Minibinder variants against a DUF2007 domain-containing protein

The target is a DUF2007 domain-containing protein from Chloroflexota.

Target sequence: MWIEITKAPNLMVAEIWKELFDAEGVTAFIVPDTTDWEGVSEQQPRRVLVPMDKKHVAEEVMRKL

Starting binder sequence: SREEVHNAYVLKAYSEAVEAGLTKEDAIDILTDAQLERFAQGAEVVKRDPEMAARLAGLGYSREIFEGFLEFLEMVIKKVQ

Here is the predicted structure of the unmutated complex.
Amino acid sequence: MWIEITKAPNLMVAEIWKELFDAEGVTAFIVPDTTDWEGVSEQQPRRVLVPMDKKHVAEEVMRKL
Amino acid sequence: SREEVHNAYVLKAYSEAVEAGLTKEDAIDILTDAQLERFAQGAEVVKRDPEMAARLAGLGYSREIFEGFLEFLEMVIKKVQ
Repeated sequence: MWIEITKAPNLMVAEIWKELFDAEGVTAFIVPDTTDWEGVSEQQPRRVLVPMDKKHVAEEVMRKL
Repeated sequence: SREEVHNAYVLKAYSEAVEAGLTKEDAIDILTDAQLERFAQGAEVVKRDPEMAARLAGLGYSREIFEGFLEFLEMVIKKVQ
């Protein structure tokens, strides 16, 4: 069971979130925030997903920033 | 083709989801209804076009990943019905 913990304005920001979550033992998964995924550039928005059971840890990571 | 580019992106995303630890059910549950409809359209093309399926199989993913991807596409088709 996976939930969207945050949106990112582009792939670079999404990858920063993923690295911060990984450092705290939270696995994150990044998907495009668009209906169509063909041709999605690095500049298009992303959803950052985490396991539901790590939601509070992920939220704490986000508060420290 | 547009459909082949789409399905190649879905295959890439599927391989990444498996690496992250998502089940096929998890991968379906994170999609919106609009995304499921789009994925189902692409899945029908893969099902009906064995040459496209072969080109996707040749993209360098493991046999296990590609077979799981095909199972995922069948689940997407069923979910939309």

Nothing here is measured in a lab: every structure and every effect is a computed prediction.

Mutant A17I replaces an alanine in the binder's helix 1 that rests against target Phe29. This variant is predicted to bind far less tightly than the starting design. It cannot be placed on the target reliably, perhaps because a branched side chain needs more room than Phe29 leaves.

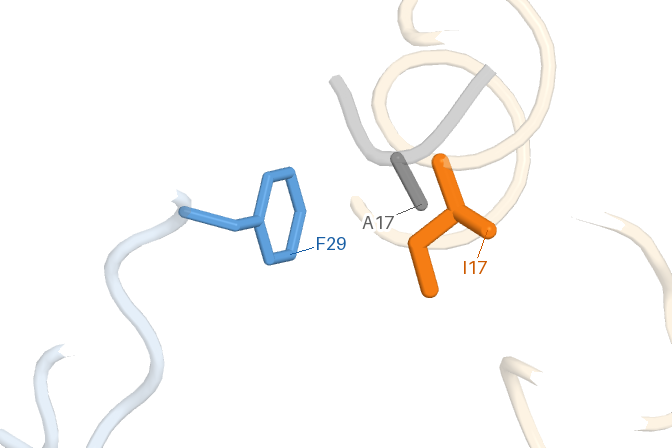
A17I beside target Phe29, with the old side chain in gray, the new one in orange and the target in blue. Here and below, any dashes link polar atoms that lie close in one sampled model; the text follows the consensus of the predictions, so the two can differ.

E16M changes a helix 1 glutamate that only grazes target Phe29. The swap is expected to be highly detrimental to binding. No dependable complex emerges, and the glutamate's marginal contact does not explain so large a loss.

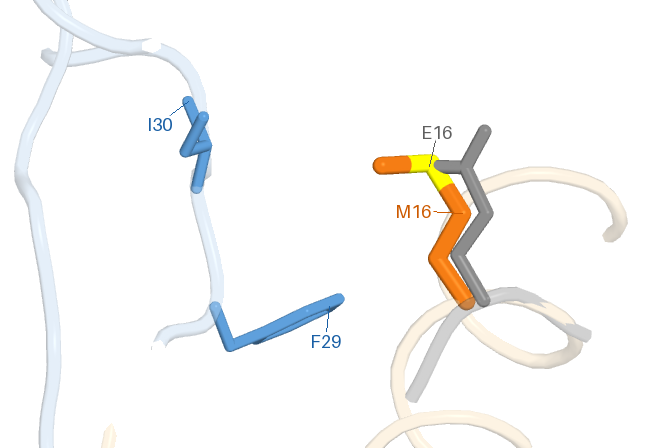
E16M laid onto the earlier design's pose, with target Phe29 and Ile30.

I30M alters the binder's helix 2, where its Ile30 lies against target Phe29 and Leu49 and makes a backbone hydrogen bond to target Arg47. The prediction is strongly affinity-reducing. The binding mode becomes uncertain; long, flexible methionine may fit this patch less well than a branched side chain.

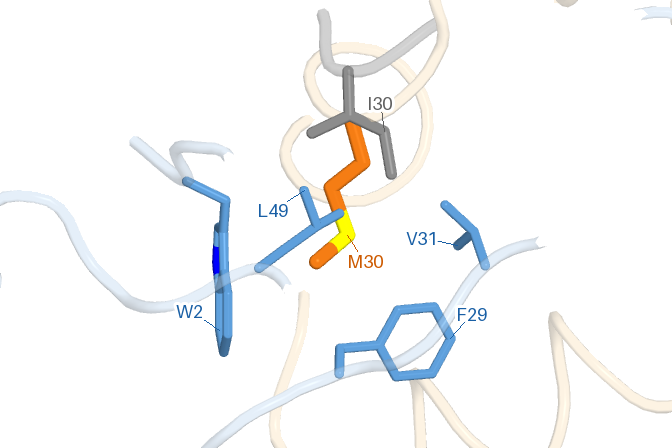
I30M with target Trp2, Phe29, Val31 and Leu49.

I30V shortens that same isoleucine, next to target Phe29 and Leu49, by one carbon. This mutant is predicted to bind far more tightly and becomes the best design so far. Binder Val30 keeps target Leu49 and the bond to Arg47, and trades Phe29 for Trp2. Binder His6 and Gln35 gain hydrogen bonds to the target backbone at Trp37 and Pro32 respectively, and binder Val10 reaches Trp37, while binder Leu31 and Gln35 lose their packing against target Trp37 and Thr35. The smaller side chain probably lets the whole binder settle differently.

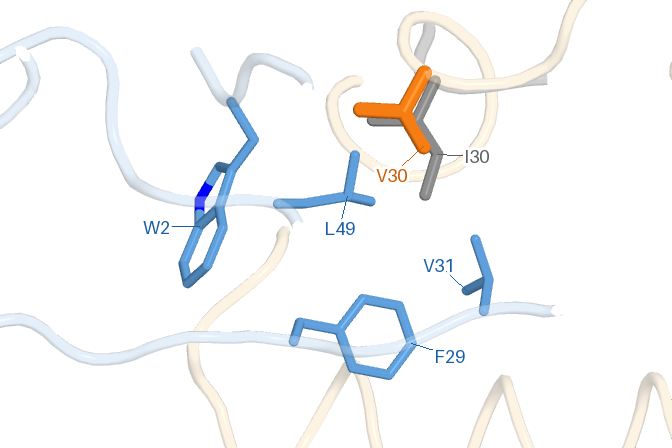
I30V with target Trp2, Phe29, Val31 and Leu49.

F39I, in the binder's helix 3, removes a ring that leans on target Trp37. The swap is expected to benefit binding and is carried forward. Ile39 only brushes Trp37, but binder Leu31 regains its contact there, while binder Ala13 loses its own and His6 loses its bond to the target backbone. A less bulky residue may let its neighbours fit better around the tryptophan.

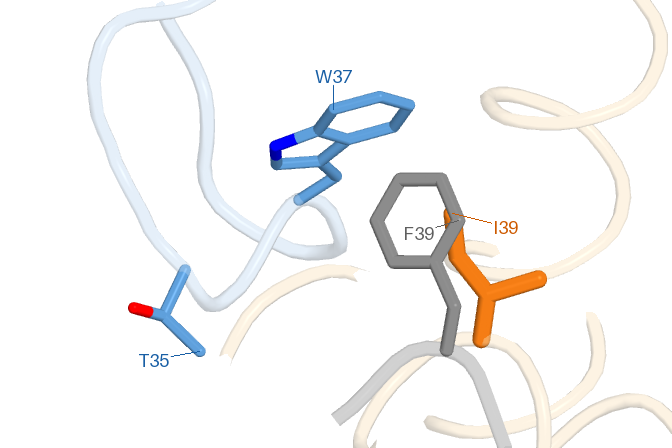
F39I with target Thr35 and Trp37.

L22E changes the binder loop between helices 1 and 2, where leucine contacts target Trp2 and Phe29. The computed effect is sharply affinity-reducing. No reliable placement remains, plausibly because a carboxylate is costly to bury against aromatic rings.

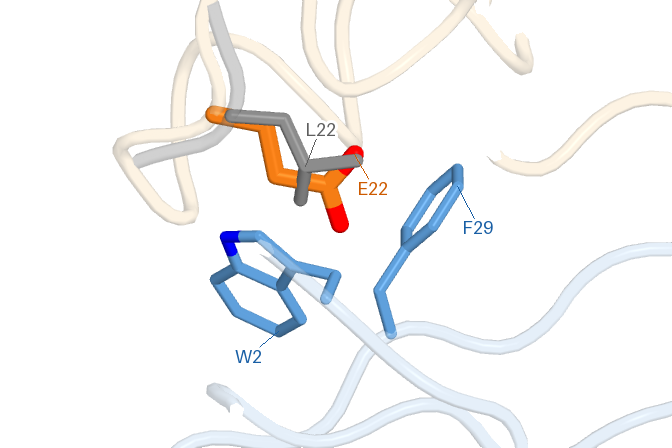
L22E laid onto the earlier design's pose, with target Trp2 and Phe29.

I39V trims binder Ile39, which lightly touches target Trp37. The variant is predicted to bind less tightly than the best design so far. Val39 has no consistent contact with the target, although binder Ala13 returns to Trp37. With phenylalanine also behind isoleucine, this position seems to prefer an intermediate size.

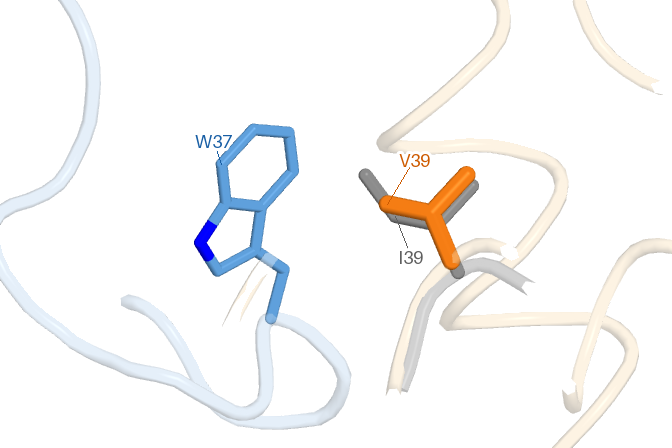
I39V with target Trp37.

V10R replaces a helix 1 valine that sits against target Trp37. It is expected to harm binding severely. The complex is no longer modelled with confidence, and a long, charged side chain probably suits this spot beside the indole ring poorly.

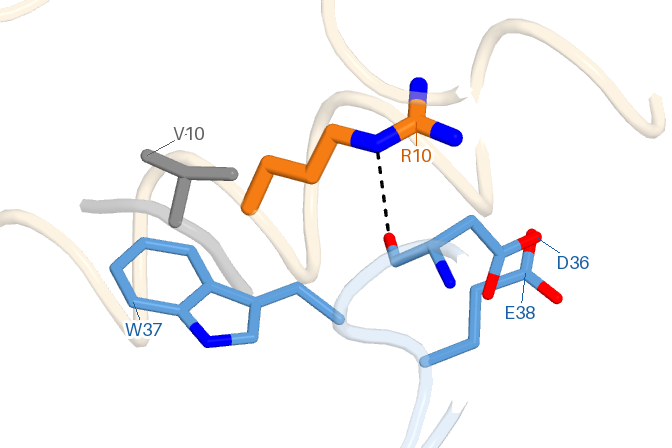
V10R with target Asp36, Trp37 and Glu38.

L31F swaps the binder's loop leucine just after helix 2, another neighbour of target Trp37. It is modelled as strongly affinity-reducing. The binder finds no convincing position, which suggests that a rigid ring cannot use the space that leucine fills.

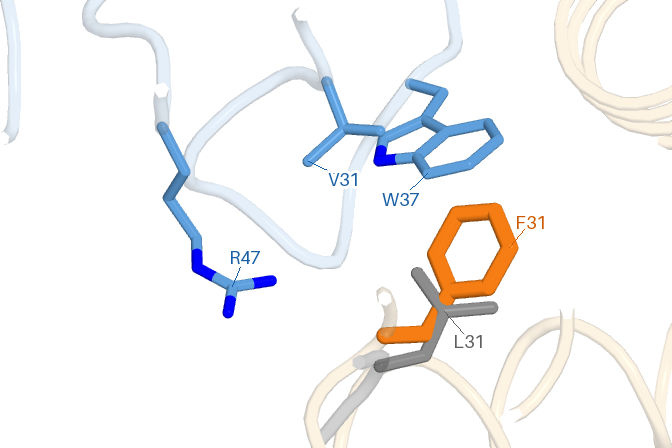
L31F with target Val31, Trp37 and Arg47.

D26N turns a helix 2 aspartate lying against target Trp2 into its neutral amide. This mutant is predicted to bind far less tightly. Asn26 still touches Trp2, and binder Ala13 picks up target Trp37, so the contacts do not explain the drop. The negative charge may matter.

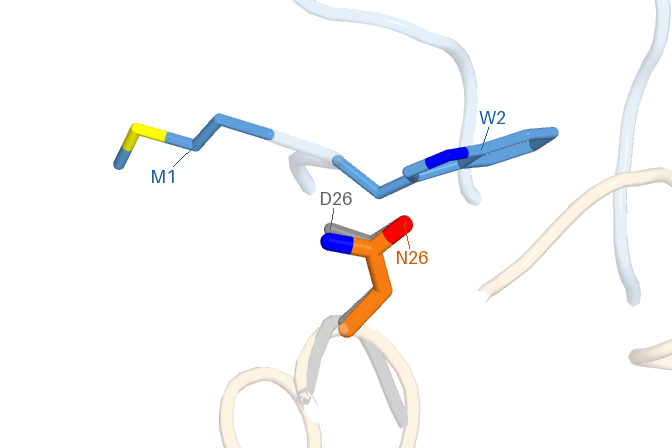
D26N with target Met1 and Trp2.

A17M lengthens binder Ala17, next to target Phe29. Relative to the best design so far, it is expected to be very detrimental to binding. Met17 keeps the Phe29 contact, and binder Ala13 meets target Trp37. Since isoleucine also fares badly here, limited room is the likely cause.

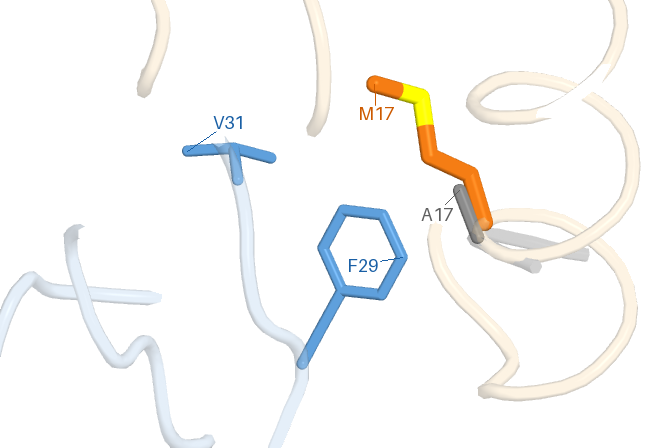
A17M with target Phe29 and Val31.

V30F puts a ring in place of binder Val30, which touches target Trp2 and Leu49 and bonds through its backbone to Arg47. The prediction is affinity-reducing. Phe30 retains Leu49 and the bond but leaves Trp2 for target Phe29 and Val31. Binder Glu16 also reaches Phe29, and binder His6 bonds to the backbone of target Trp37. Of the residues tried here, only valine is seen against Trp2, so its compact fit may count for more than added contacts.

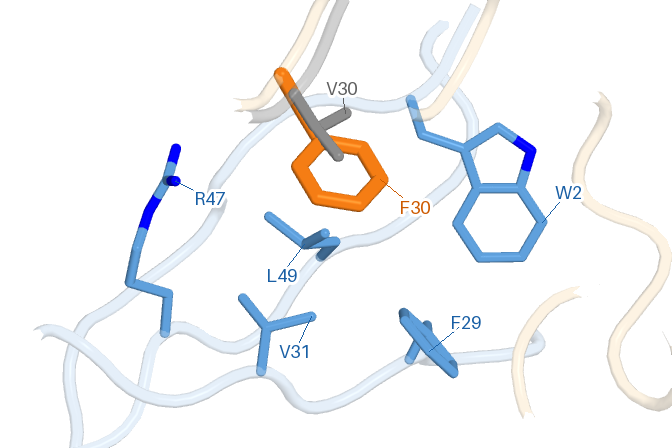
V30F with target Trp2, Phe29, Val31, Arg47 and Leu49.

A13V enlarges a helix 1 alanine that just skims target Phe29 and Trp37. The variant is predicted to bind far more tightly and becomes the best design so far. Val13 sits against both rings, and binder Tyr9 gains a hydrogen bond to target Arg46. The added methyl groups probably fill a hydrophobic gap between the two aromatics.

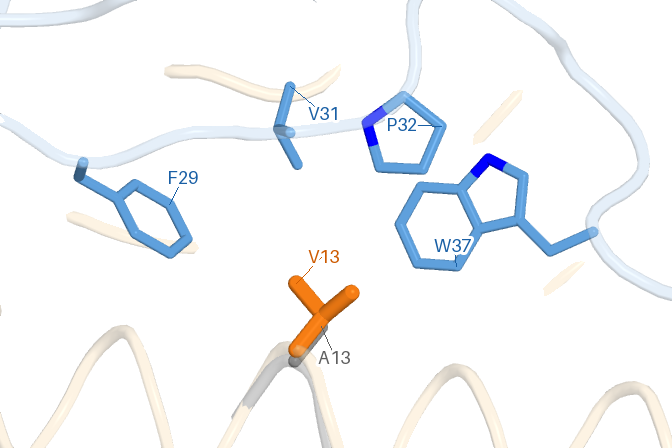
A13V with target Phe29, Val31, Pro32 and Trp37.

V5K places a lysine early in the binder's helix 1, where valine contacts target Glu38. It is expected to be neutral for binding and is not kept. Lys5 touches Glu38 without forming a salt bridge, and binder His6 bonds to the backbone of target Trp37. An opposite charge nearby apparently adds little by itself.

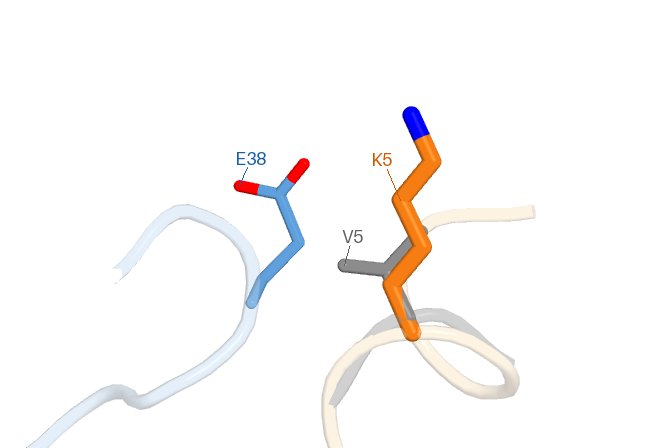
V5K with target Glu38.

D26W exchanges binder Asp26, still against target Trp2, for a large aromatic residue. The computed effect is strongly affinity-reducing. Trp26 lies on target Phe29 instead, as does binder Glu16, and binder Gln35 gains packing with target Thr34. Both swaps at this position remove the carboxylate, which may be their shared problem.

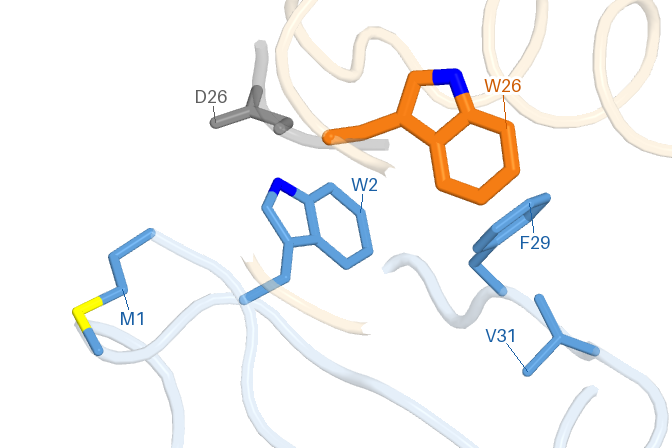
D26W with target Met1, Trp2, Phe29 and Val31.

E16N changes binder Glu16, now in faint contact with target Phe29 and Ile30. This mutant is predicted to bind about as tightly as the best design so far, and glutamate stays. Asn16 rests against Phe29. Given the methionine result, polarity may matter more than charge here, although the two swaps are made in different backgrounds.

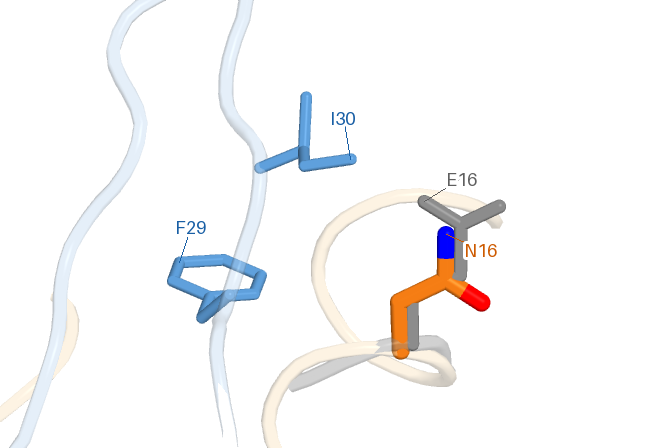
E16N with target Phe29 and Ile30.

L22E comes up again, now in the binder carrying Val13, where Leu22 still touches target Trp2 and Phe29. It is expected to be highly detrimental to binding. Again there is no trustworthy complex, so better packing in helix 1 apparently cannot offset a charge on this aromatic patch.

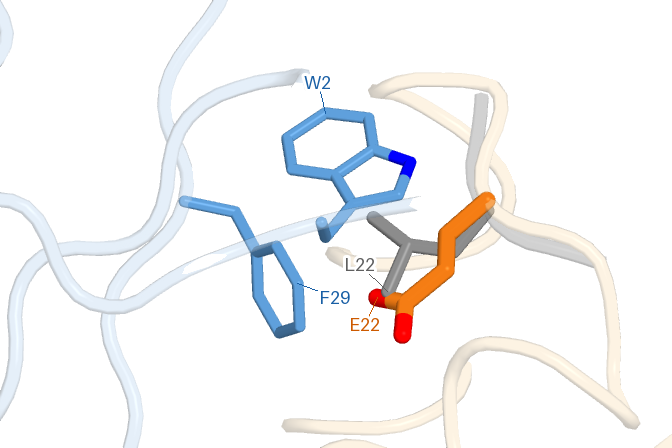
L22E with target Trp2 and Phe29.

V5A shrinks binder Val5, beside target Glu38. The swap is modelled as affinity-neutral and is not carried forward. Ala5 maintains the contact, as lysine does, suggesting that this position asks little of its side chain.

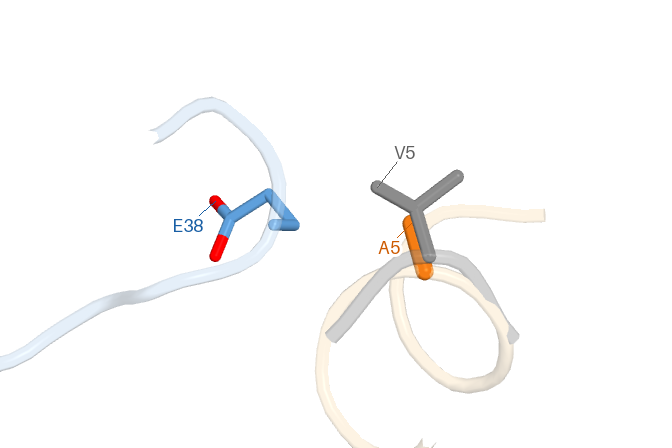
V5A with target Glu38.

The best design overall is I30V+F39I+A13V. Its interface is modelled with confidence, and it is predicted to bind far better than the starting design.

Final binder sequence: SREEVHNAYVLKVYSEAVEAGLTKEDAIDVLTDAQLERIAQGAEVVKRDPEMAARLAGLGYSREIFEGFLEFLEMVIKKVQ

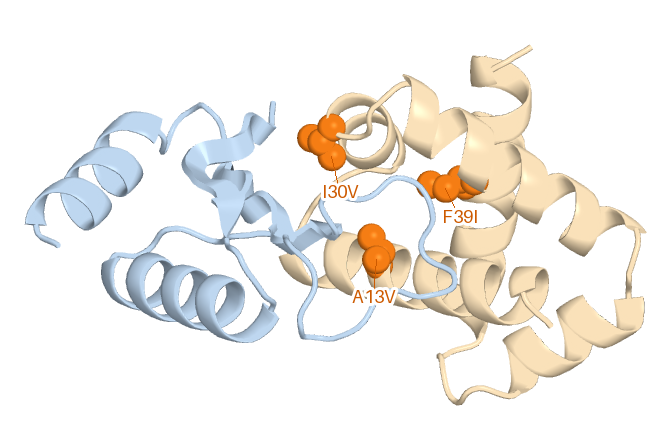
The whole final complex, with the target in pale blue, the binder in pale orange and the side chains that differ from the start as orange spheres.

The predictions favor a binder that covers the target's Trp2, Phe29, Trp37 and Leu49 with closely sized aliphatic side chains. On one side, binder Leu22 spans Trp2 and Phe29, Val30 fits against Trp2 and Leu49, and Ala17 stays small beside Phe29. On the other, binder Tyr9, Val10, Leu31 and a mid-sized Ile39 surround Trp37. Binder Val13 links the two patches by touching both Phe29 and Trp37.

Around this core, the predictions favor aspartate at binder position 26 and probably a polar residue at 16, while position 5 accepts valine, lysine or alanine. The best model also has hydrogen bonds from binder Tyr9 to target Arg46, from the binder's Val30 backbone to target Arg47, and from binder Gln35 to the target backbone at Pro32 and Thr34, plus a salt bridge from binder Arg38 to target Asp36. No swap tests these directly.

The swaps to avoid, by these predictions, put a charge in place of binder Val10 or Leu22, add bulk at 17 or 30, introduce methionine at 16, or remove the carboxylate at 26. Although the target's surface is rich in aromatic rings, phenylalanine at binder positions 30, 31 and 39 fares worse each time than an aliphatic residue of suitable size.